# Antibody Fv design against a Brochothrix thermosphacta copper chaperone

The target was a copper chaperone from Brochothrix thermosphacta, possibly a single domain of it.

Target sequence: MKTEIINVAGMSCQHCVNTIESSVKGLEGVSTVEVELPSGSVTVVFDPLKIGLAQIETAISERGYDIN

Starting Fv, with heavy chain (HC) and light chain (LC) each numbered sequentially: VH: EVQLVESGGGLVQPGGSLRLSCAASGFNLRYRAIHWVRQAPGKGLEWVAYIYPAYSSKDYADSVKGRFTISADTSKNTAYLQMNSLRAEDTAVYYCAREDLPPGDGKIRFLGYWGQGTLVTVSS VL: DIQMTQSPSSLSASVGDRVTITCRASQDISNNLAWYQQKPGKAPKLLIYSASTLQSGVPSRFSGSGSGTDFTLTISSLQPEDFATYYCQQNINKPATFGQGTKVEIK

Modelled complex:
């Protein structure tokens, strides 16, 4: 399992958090997702044999948020 | 702040080549589609091409297909438009624009950020 | 390809007038329609996305309506800074086509 922190801009509310968590939790290979407000840090634990960081970041960006 | 800056425009003879750059800042180019849109003098906007690096996806208008190549270097956060076999009708201001979507559940895509444009003149 | 046809090509109006611009798509695009404003020598600026949603910072005198093939941009009370060219665009299919533009001039 690999742990990475993704910095996401534009998250200011619980709806934003729920959107990120549900989108990322739904990806095969993702174990945990933790969003920290107000920083916009998204901590993910995932199996690097099943999914890459770029795929997780793409899923977040497809919900309209910017990756820093 | 999100910014796009085009460069590389200039005067070129018919049949010549030119490479345009779109330097992006304030976001990671990998995760957004970049479009090229051109405007001939006194004319309307014409879509030219797009690239979406995260999906390795690109496409072109029929008027430029086979002559223009869009690319991106995500390590430099820059998109490029290589223009070959240039014709007089390619004379235009070339804009790059970032494709956006509404945060949350939105799936609608639109061009939310634009550069200032770079002029390409194809003339004998 | 989806063709976008704007009407009128140009119009003259006075400050305070209500201005209406239409855009027709050659096929059903649902609400996948954006409106842009462009002033001379400047890049286009997004006004409206999803046919009717105002972009942040756009004055409320601007509104959009329509769905399917027929769309309208309305300026409820024209201001001096609104003299510009307006474009509609669809981005549901590639090529992401624009209307030919509507120039709004001072009378």
């Amino acid at each position: 399992m690999k742990t990475e922190i993704i910095n996401v801009a534009g998250m200011s509310c619980q709806h934003c958090v729920n959107t990120i968590e549900s989108s990322v939790k739904g990806l095969e290979g993702v174990s945990t997702v933790e969003v920290e407000l107000p920083s916009g840090s998204v901590t993910v634990v995932f199996d690097p044999l099943k999914i890459g960081l770029a795929q997780i970041e793409t899923a977040i960006s497809e919900r309209g948020y910017d990756i820093n | 702040e999100v910014q796009l800056v085009e460069s590389g425009g200039g005067l070129v003879q018919p049949g010549g080549s030119l490479r345009l750059s779109c330097a992006a800042s304030g976001f990671n180019l990998r995760y957004r589609a970049i479009h090229w849109v051109r405007q001939a003098p006194g004319k309307g906007l014409e879509w030219v091409a797009y690239i979406y690096p995260a999906y390795s996806s690109k496409d072109y208008a029929d008027s430029v297909k086979g002559r223009f190549t869009i690319s991106a270097d995500t390590s430099k956060n820059t998109a490029y438009l290589q223009m070959n076999s240039l014709r007089a009708e390619d004379t235009a201001v070339y804009y790059c624009a970032r494709e956006d979507l509404p945060p949350g559940d939105g799936k609608i895509r639109f061009l939310g950020y634009w550069g200032q444009g770079t002029l390409v003149t194809v003339s004998s | 390809d989806i063709q976008m046809t704007q009407s009128p090509s140009s119009l003259s109006a006075s400050v305070g007038d209500r201005v209406t611009i239409t855009c027709r798509a050659s096929q059903d695009i649902s609400n996948n329609l954006a409106w842009y404003q462009q002033k001379p020598g400047k890049a286009p600026k997004l006004l409206i996305y999803s046919a009717s949603t105002l972009q942040s910072g756009v004055p409320s005198r601007f509104s959009g309506s329509g769905s399917g093939t027929d769309f309208t941009l309305t300026i409820s009370s024209l201001q001096p800074e609104d003299f510009a060219t307006y474009y509609c665009q669809q981005n549901i299919n590639k090529p992401a086509t624009f209307g030919q533009g509507t120039k709004v001039e001072i009378k």

All structures and binding outcomes described here came from computational prediction, and none was measured.

## 1. HC Leu101Pro, HC Pro103Lys and LC Ile92Gly

The starting Fv served as the first template. In CDR-H3, HC Leu101 rested against target Gly64 and HC Pro103 against target Tyr65, while LC Ile92 in CDR-L3 had no stable contact. These residues became proline, lysine and glycine, respectively.

Predicted affinity increased, and the variant became the template. HC Pro101 and Lys103 kept the same partners, and LC Gly92 stayed out of contact. Elsewhere, HC Phe27 settled against target Asp66, and HC Arg32 lost its hydrogen bond to the backbone of target Gly64. Moving the rigid proline along the loop may have improved the fit, but no single mutation could be credited.

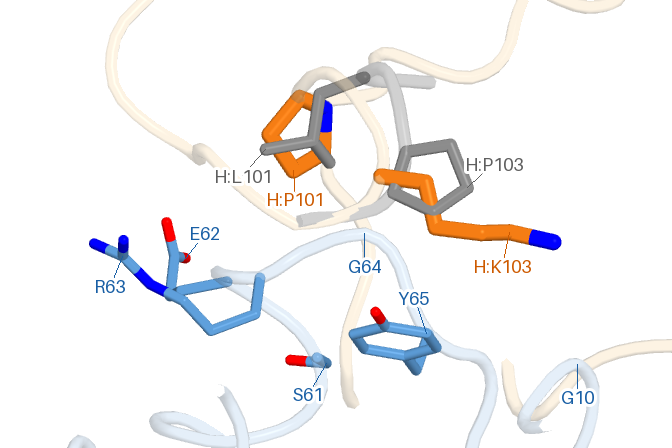
HC Leu101Pro and Pro103Lys near target Ser61 through Tyr65, with old side chains in gray, new ones in orange and target residues in blue. The close-ups each come from a single predicted structure, whose polar contacts are dashed; a bond that most other predictions lack is treated as absent in the text.

## 2. HC Asn28Tyr and LC Asn91Leu

HC Asn28 in CDR-H1, which only grazed target Ile67, was replaced by tyrosine. LC Asn91 in CDR-L3, with no lasting target contact, became leucine.

Predicted affinity was essentially unchanged, so the template was kept. HC Tyr28 lay against target Ile67 and Asn68 and hydrogen-bonded to the latter's backbone, while LC Leu91 remained off the interface. The contacts did not explain why the added interactions brought no gain.

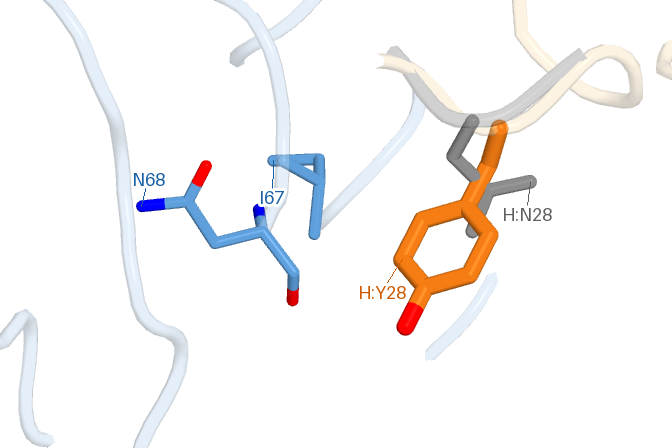
HC Asn28Tyr beside target Ile67 and Asn68.

## 3. HC Phe27Tyr, Asp105Asn and Gly106Lys

This step added a hydroxyl to HC Phe27, the CDR-H1 residue lying against target Asp66. In CDR-H3, it neutralized HC Asp105 and put lysine in place of HC Gly106, which had brushed target Arg63 and Glu62, respectively.

The combination was computed to be strongly unfavorable and was discarded. No reliable binding arrangement emerged, so new contacts could not be assigned. The two CDR-H3 mutations made the loop more positive near target Arg63, and losing glycine may also have restricted its backbone.

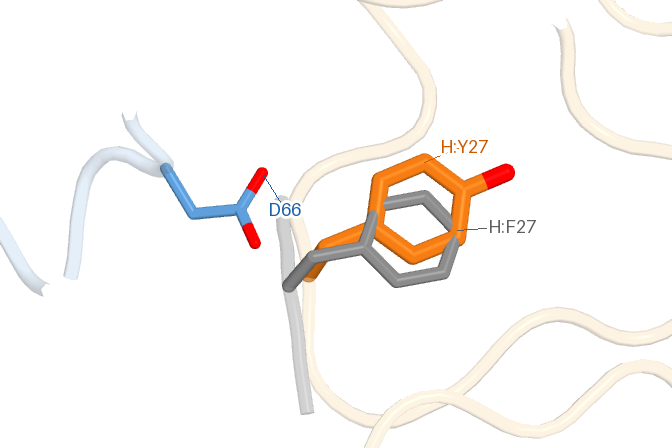
HC Phe27Tyr with target Asp66.

## 4. HC Pro102Ile and Ile108Asp

Both mutations fell in CDR-H3. HC Pro102, in marginal contact with target Arg63 and Gly64, became isoleucine, and HC Ile108, which had no consistent partner on the target, became aspartate.

The pair was computed to be favorable and entered the template. Neither position changed its contacts, but the backbone of HC Asp105 gained a hydrogen bond to target Arg63. HC Phe27 drew back from target Asp66, and HC Tyr55 lost a hydrogen bond to target Glu62. The benefit was probably indirect, perhaps a loop shape that presented its backbone better to the target arginine.

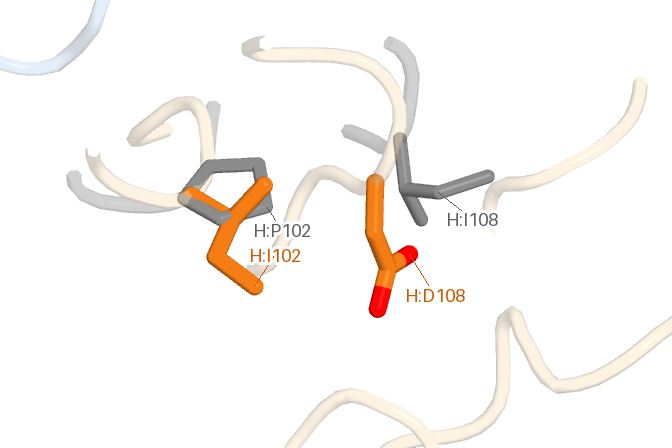
HC Pro102Ile and Ile108Asp, with no target residue near enough to be drawn.

## 5. HC Phe27Arg and Gly106Pro

HC Phe27, now only skimming target Asp66, was changed to arginine. HC Gly106, lightly touching target Glu62 and Arg63, was changed to proline.

Predicted affinity decreased sharply, and the template stood. The complex was too uncertain to show whether the arginine paired with target Asp66. Proline permits far fewer backbone angles than glycine and may have distorted CDR-H3. Position 27 also commonly supports the fold of CDR-H1, where a charge could have been disruptive.

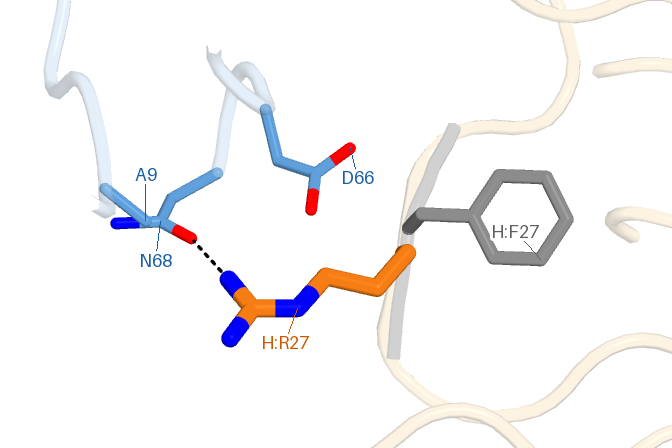
HC Phe27Arg near target Ala9, Asp66 and Asn68.

## 6. HC Arg30Tyr and Tyr31Gln

In CDR-H1, tyrosine replaced HC Arg30 and glutamine replaced HC Tyr31. The arginine had just reached target Ala54. The original tyrosine had hydrogen-bonded to target Glu57 and covered Glu57, Thr58 and Ser61 on the helix, along with Ile67 in the following loop.

These mutations were computed to be unfavorable and were not kept. HC Tyr30 made only glancing contact with target Ala54 and Thr58. HC Gln31 still leaned on target Glu57 and formed a backbone hydrogen bond to Ser61, but lost the bond to Glu57 and the rest of the packing. A narrow, flexible side chain probably could not replace the broad aromatic ring.

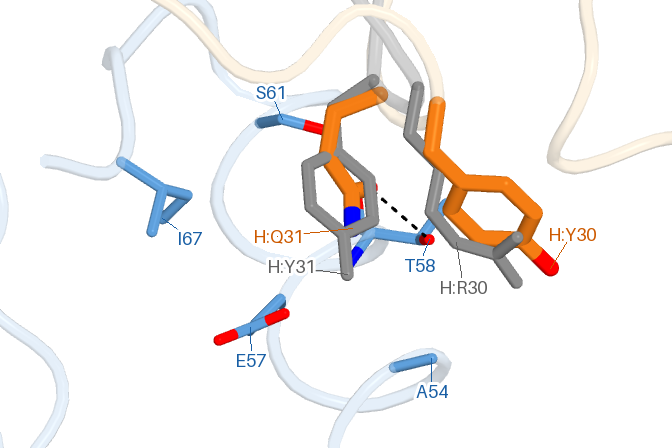
HC Tyr31Gln and Arg30Tyr with target Ala54, Glu57, Thr58, Ser61 and Ile67.

## 7. HC Tyr52Lys, Gly106Ala and Arg109Lys

Lysine replaced two partners of target Glu62: HC Tyr52 in CDR-H2, which hydrogen-bonded to it, and HC Arg109 in CDR-H3, which formed a salt bridge with it. HC Gly106, at the fringe of target Glu62 and Arg63, became alanine.

A large decrease in predicted affinity left the template in place. The variant could not be positioned on the target with confidence. Lysine complements glutamate in charge, but may have lacked the geometry of the tyrosine hydroxyl and the arginine guanidinium. Even a methyl group at HC position 106 could also have strained the loop.

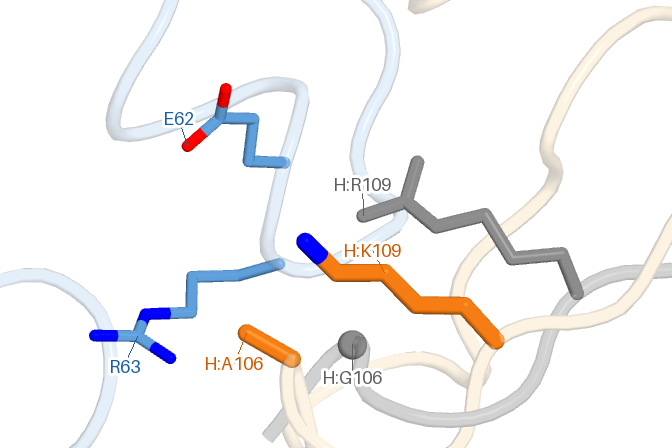
HC Gly106Ala and Arg109Lys near target Glu62 and Arg63.

## 8. HC Tyr52Phe, Asp105Thr and Gly106Phe

HC Tyr52Phe removed the hydroxyl that bonded to target Glu62. Threonine replaced HC Asp105, whose backbone bonded to target Arg63, and phenylalanine replaced HC Gly106, which lay lightly against both target residues.

The set was computed to be highly unfavorable and was dropped. Again there was no dependable model of the complex. The missing hydroxyl and the altered loop were both plausible causes, although every variant so far without a clear binding arrangement had lost HC Gly106.

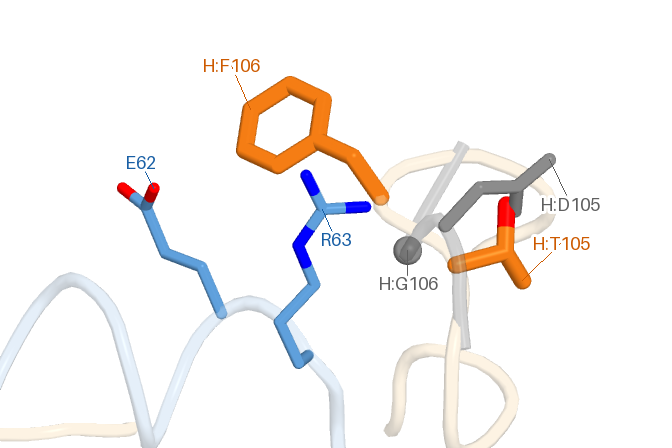
HC Gly106Phe and Asp105Thr near target Glu62 and Arg63.

## 9. HC Asn28Tyr and LC Asn91Leu

The mutations from step 2 were applied to the template that now carried HC Ile102 and Asp108. As before, HC Asn28 made slight contact with target Ile67, and LC Asn91 had no stable partner.

Here predicted affinity increased, and both mutations were carried forward. HC Tyr28 packed against target Ile67 and Asn68, without the hydrogen bond seen in step 2, and HC Tyr52 gained packing against target Glu62. LC Leu91 stayed out of contact. The aromatic ring plausibly extended the interface along the target loop, though its effect was not isolated. The contrast with step 2 suggested that the pair's value depended on the surrounding CDR-H3 sequence.

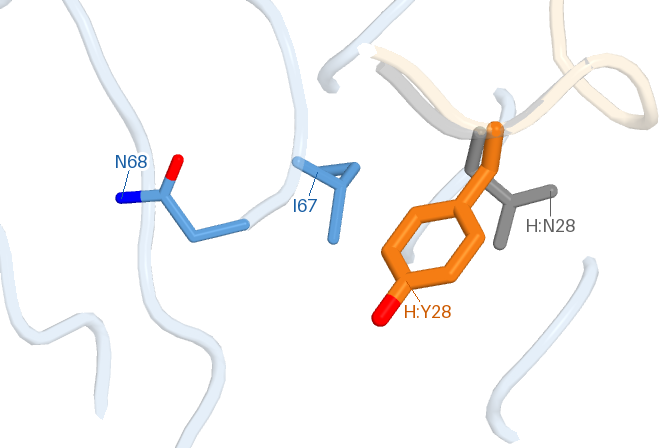
HC Asn28Tyr with target Ile67 and Asn68.

## 10. HC Phe27Val and Tyr31Gly

Two aromatic residues in CDR-H1 were made smaller. HC Phe27 had grazed target Asp66, whereas HC Tyr31 had spanned target Glu57, Thr58, Ser61 and Ile67 and hydrogen-bonded to Glu57.

Predicted affinity decreased substantially, and the variant was set aside. HC Val27 brushed target Asp66 and Ile67, and HC Gly31 offered only a backbone hydrogen bond to target Ser61. HC Arg32 traded packing on that serine for a hydrogen bond, and the backbone of HC Gly104 lost a bond to target Arg63. New contacts from HC Ala54 to target Thr58 and from HC Tyr55 to target Glu62 did not compensate. Together with step 6, this pointed to the HC Tyr31 ring as a likely anchor.

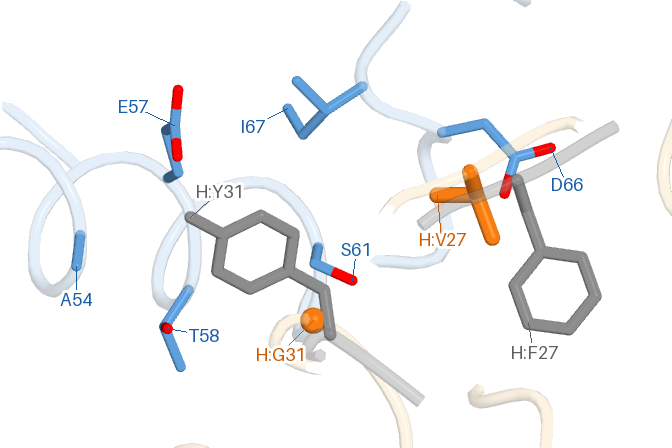
HC Tyr31Gly and Phe27Val with target Glu57, Thr58, Ser61, Asp66 and Ile67.

## 11. HC Gly104Ala and Asp105Asn

These neighboring CDR-H3 residues both held target Arg63 through backbone hydrogen bonds. One mutation added a methyl group, and the other turned a carboxylate into an amide.

Their combined effect was computed to be strongly unfavorable, and neither was adopted. Both positions nevertheless kept their bonds, and HC Tyr55 gained one to target Glu62, so the contacts did not account for the result. Alanine may have strained a turn suited to glycine, or asparagine may have weakened the electrostatic attraction to target Arg63.

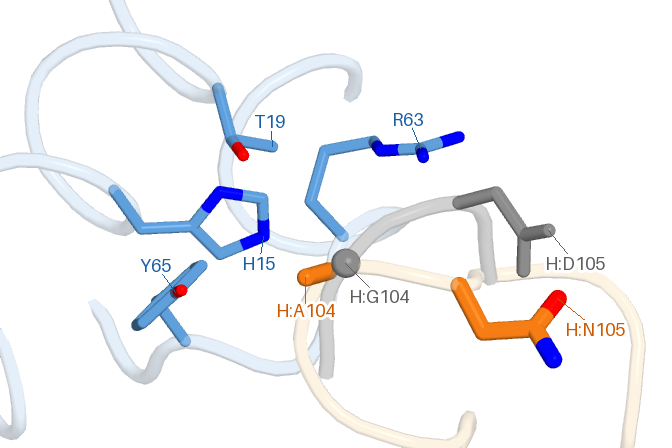
HC Gly104Ala and Asp105Asn near target His15, Thr19, Arg63 and Tyr65.

## 12. HC Ile102Leu and Arg109Thr

HC Ile102, in faint contact with target Arg63 and Gly64, was exchanged for its isomer leucine. HC Arg109, salt-bridged to target Glu62, became threonine.

The template was retained because predicted affinity decreased. HC Leu102 made the same faint contacts, but HC Thr109 no longer engaged the target. HC Tyr52 lost its packing on target Glu62 and HC Gly104 lost a backbone bond to target Arg63, while HC Tyr55 gained a hydrogen bond to the glutamate. The likeliest cause was the missing salt bridge, which a short, neutral side chain could not supply.

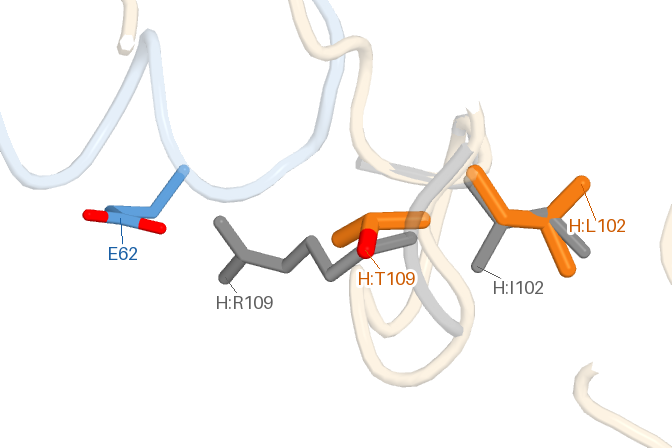
HC Ile102Leu and Arg109Thr with target Glu62.

## 13. HC Lys103Arg and Gly106Trp

Arginine took the place of HC Lys103, which lay along target Gly64 and Tyr65. Tryptophan took the place of HC Gly106, at the edge of target Glu62 and Arg63.

Predicted affinity showed a steep decrease, and the template did not change. No credible bound structure was obtained. Since the first mutation preserved charge and much of the side chain's shape, the glycine replacement was the stronger suspect. Small and bulky substitutes had fared alike at that position, suggesting a need for glycine's backbone freedom.

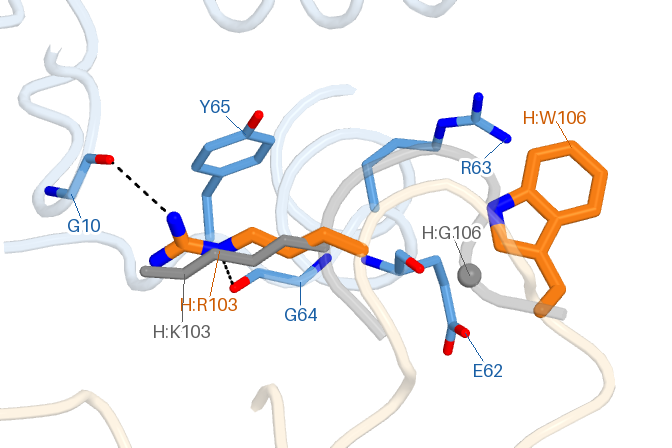
HC Lys103Arg and Gly106Trp near target Glu62, Arg63, Gly64 and Tyr65.

## 14. HC Tyr28Asn, Tyr55Leu and Pro101His

One residue changed in each HC CDR. HC Tyr28, resting on target Ile67 and Asn68, reverted to asparagine. HC Tyr55, covering target Thr58 and Glu62, became leucine, and HC Pro101, set against target Glu62 and Gly64, became histidine.

The three together were computed to be very unfavorable and were discarded. The binding arrangement became uncertain even with HC Gly106 intact. Earlier templates had accommodated HC Asn28, so the reversion alone seemed an unlikely cause. Losing the aromatic surface at HC position 55 or introducing a polar ring at 101 may have mattered more.

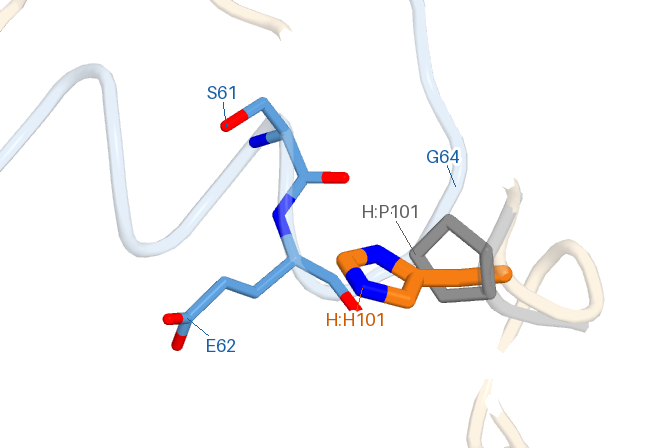
HC Pro101His near target Ser61, Glu62 and Gly64.

## 15. HC Tyr28Pro, Lys103Asp and Gly106Pro

Prolines replaced HC Tyr28, which packed against target Ile67 and Asn68, and HC Gly106, which skimmed target Glu62 and Arg63. Aspartate reversed the charge of HC Lys103, the partner of target Gly64 and Tyr65.

Predicted affinity decreased greatly, and the mutations were not kept. The variant had no well-defined placement on the target. Losing HC Gly106 again offered an explanation, though the prolines could have distorted both loops, and a short aspartate probably offered target Tyr65 little nonpolar surface.

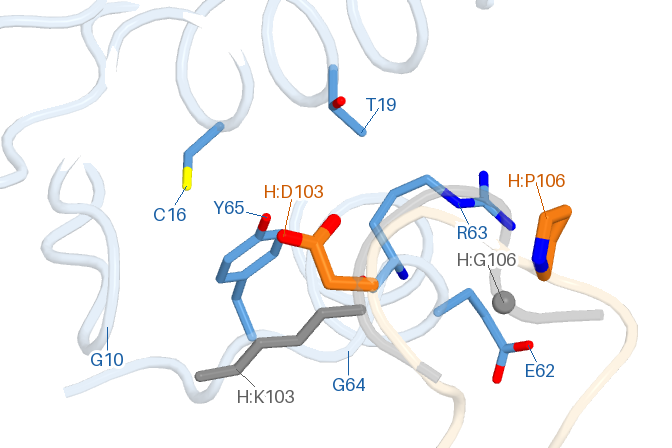
HC Gly106Pro and Lys103Asp, overlaid on the template's pose, near target Glu62, Arg63, Gly64 and Tyr65.

## The final design and what the predictions favored

The template from step 9 was the best design overall, with a confidently modelled interface and a large increase in predicted affinity over the start. It carried HC Asn28Tyr, Leu101Pro, Pro102Ile, Pro103Lys and Ile108Asp, together with LC Asn91Leu and Ile92Gly.

Final sequence: VH: EVQLVESGGGLVQPGGSLRLSCAASGFYLRYRAIHWVRQAPGKGLEWVAYIYPAYSSKDYADSVKGRFTISADTSKNTAYLQMNSLRAEDTAVYYCAREDPIKGDGKDRFLGYWGQGTLVTVSS VL: DIQMTQSPSSLSASVGDRVTITCRASQDISNNLAWYQQKPGKAPKLLIYSASTLQSGVPSRFSGSGSGTDFTLTISSLQPEDFATYYCQQLGNKPATFGQGTKVEIK

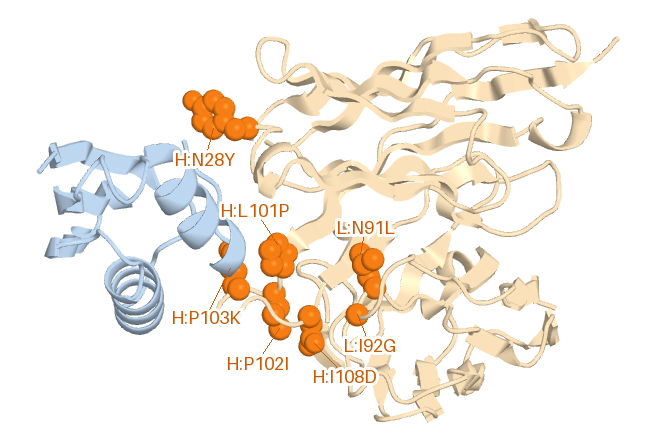
The final complex, with the target in pale blue, the Fv in pale orange and side chains that differ from the start as orange spheres.

The HC carried the modelled interface, which ran along a target helix and into the loop after it. The predictions favored broad aromatic side chains over this surface: HC Tyr31 across target Glu57, Thr58, Ser61 and Ile67, HC Tyr55 on target Thr58 and Glu62, and HC Tyr28 on target Ile67 and Asn68. They also favored hydrogen-bond donors and positive charge at the acidic residues. Target Glu62 was held by the hydroxyl of HC Tyr52 and a salt bridge from HC Arg109. Target Asp66 paired with HC Arg32 and Arg98, neither of which was varied.

Around target Arg63, Gly64 and Tyr65, loop shape appeared to matter as much as side-chain chemistry. The favored CDR-H3 packed through Pro101 and Lys103, offered the backbone of Gly104 and Asp105 to target Arg63, and kept Gly106 despite its minimal contact. Since mutations were always tested in groups, each single-residue preference remained an inference. With that limit, the predictions argued against shrinking HC Tyr31, removing the partners of target Glu62, altering the HC Gly104 and Asp105 pair, or putting a side chain at HC position 106.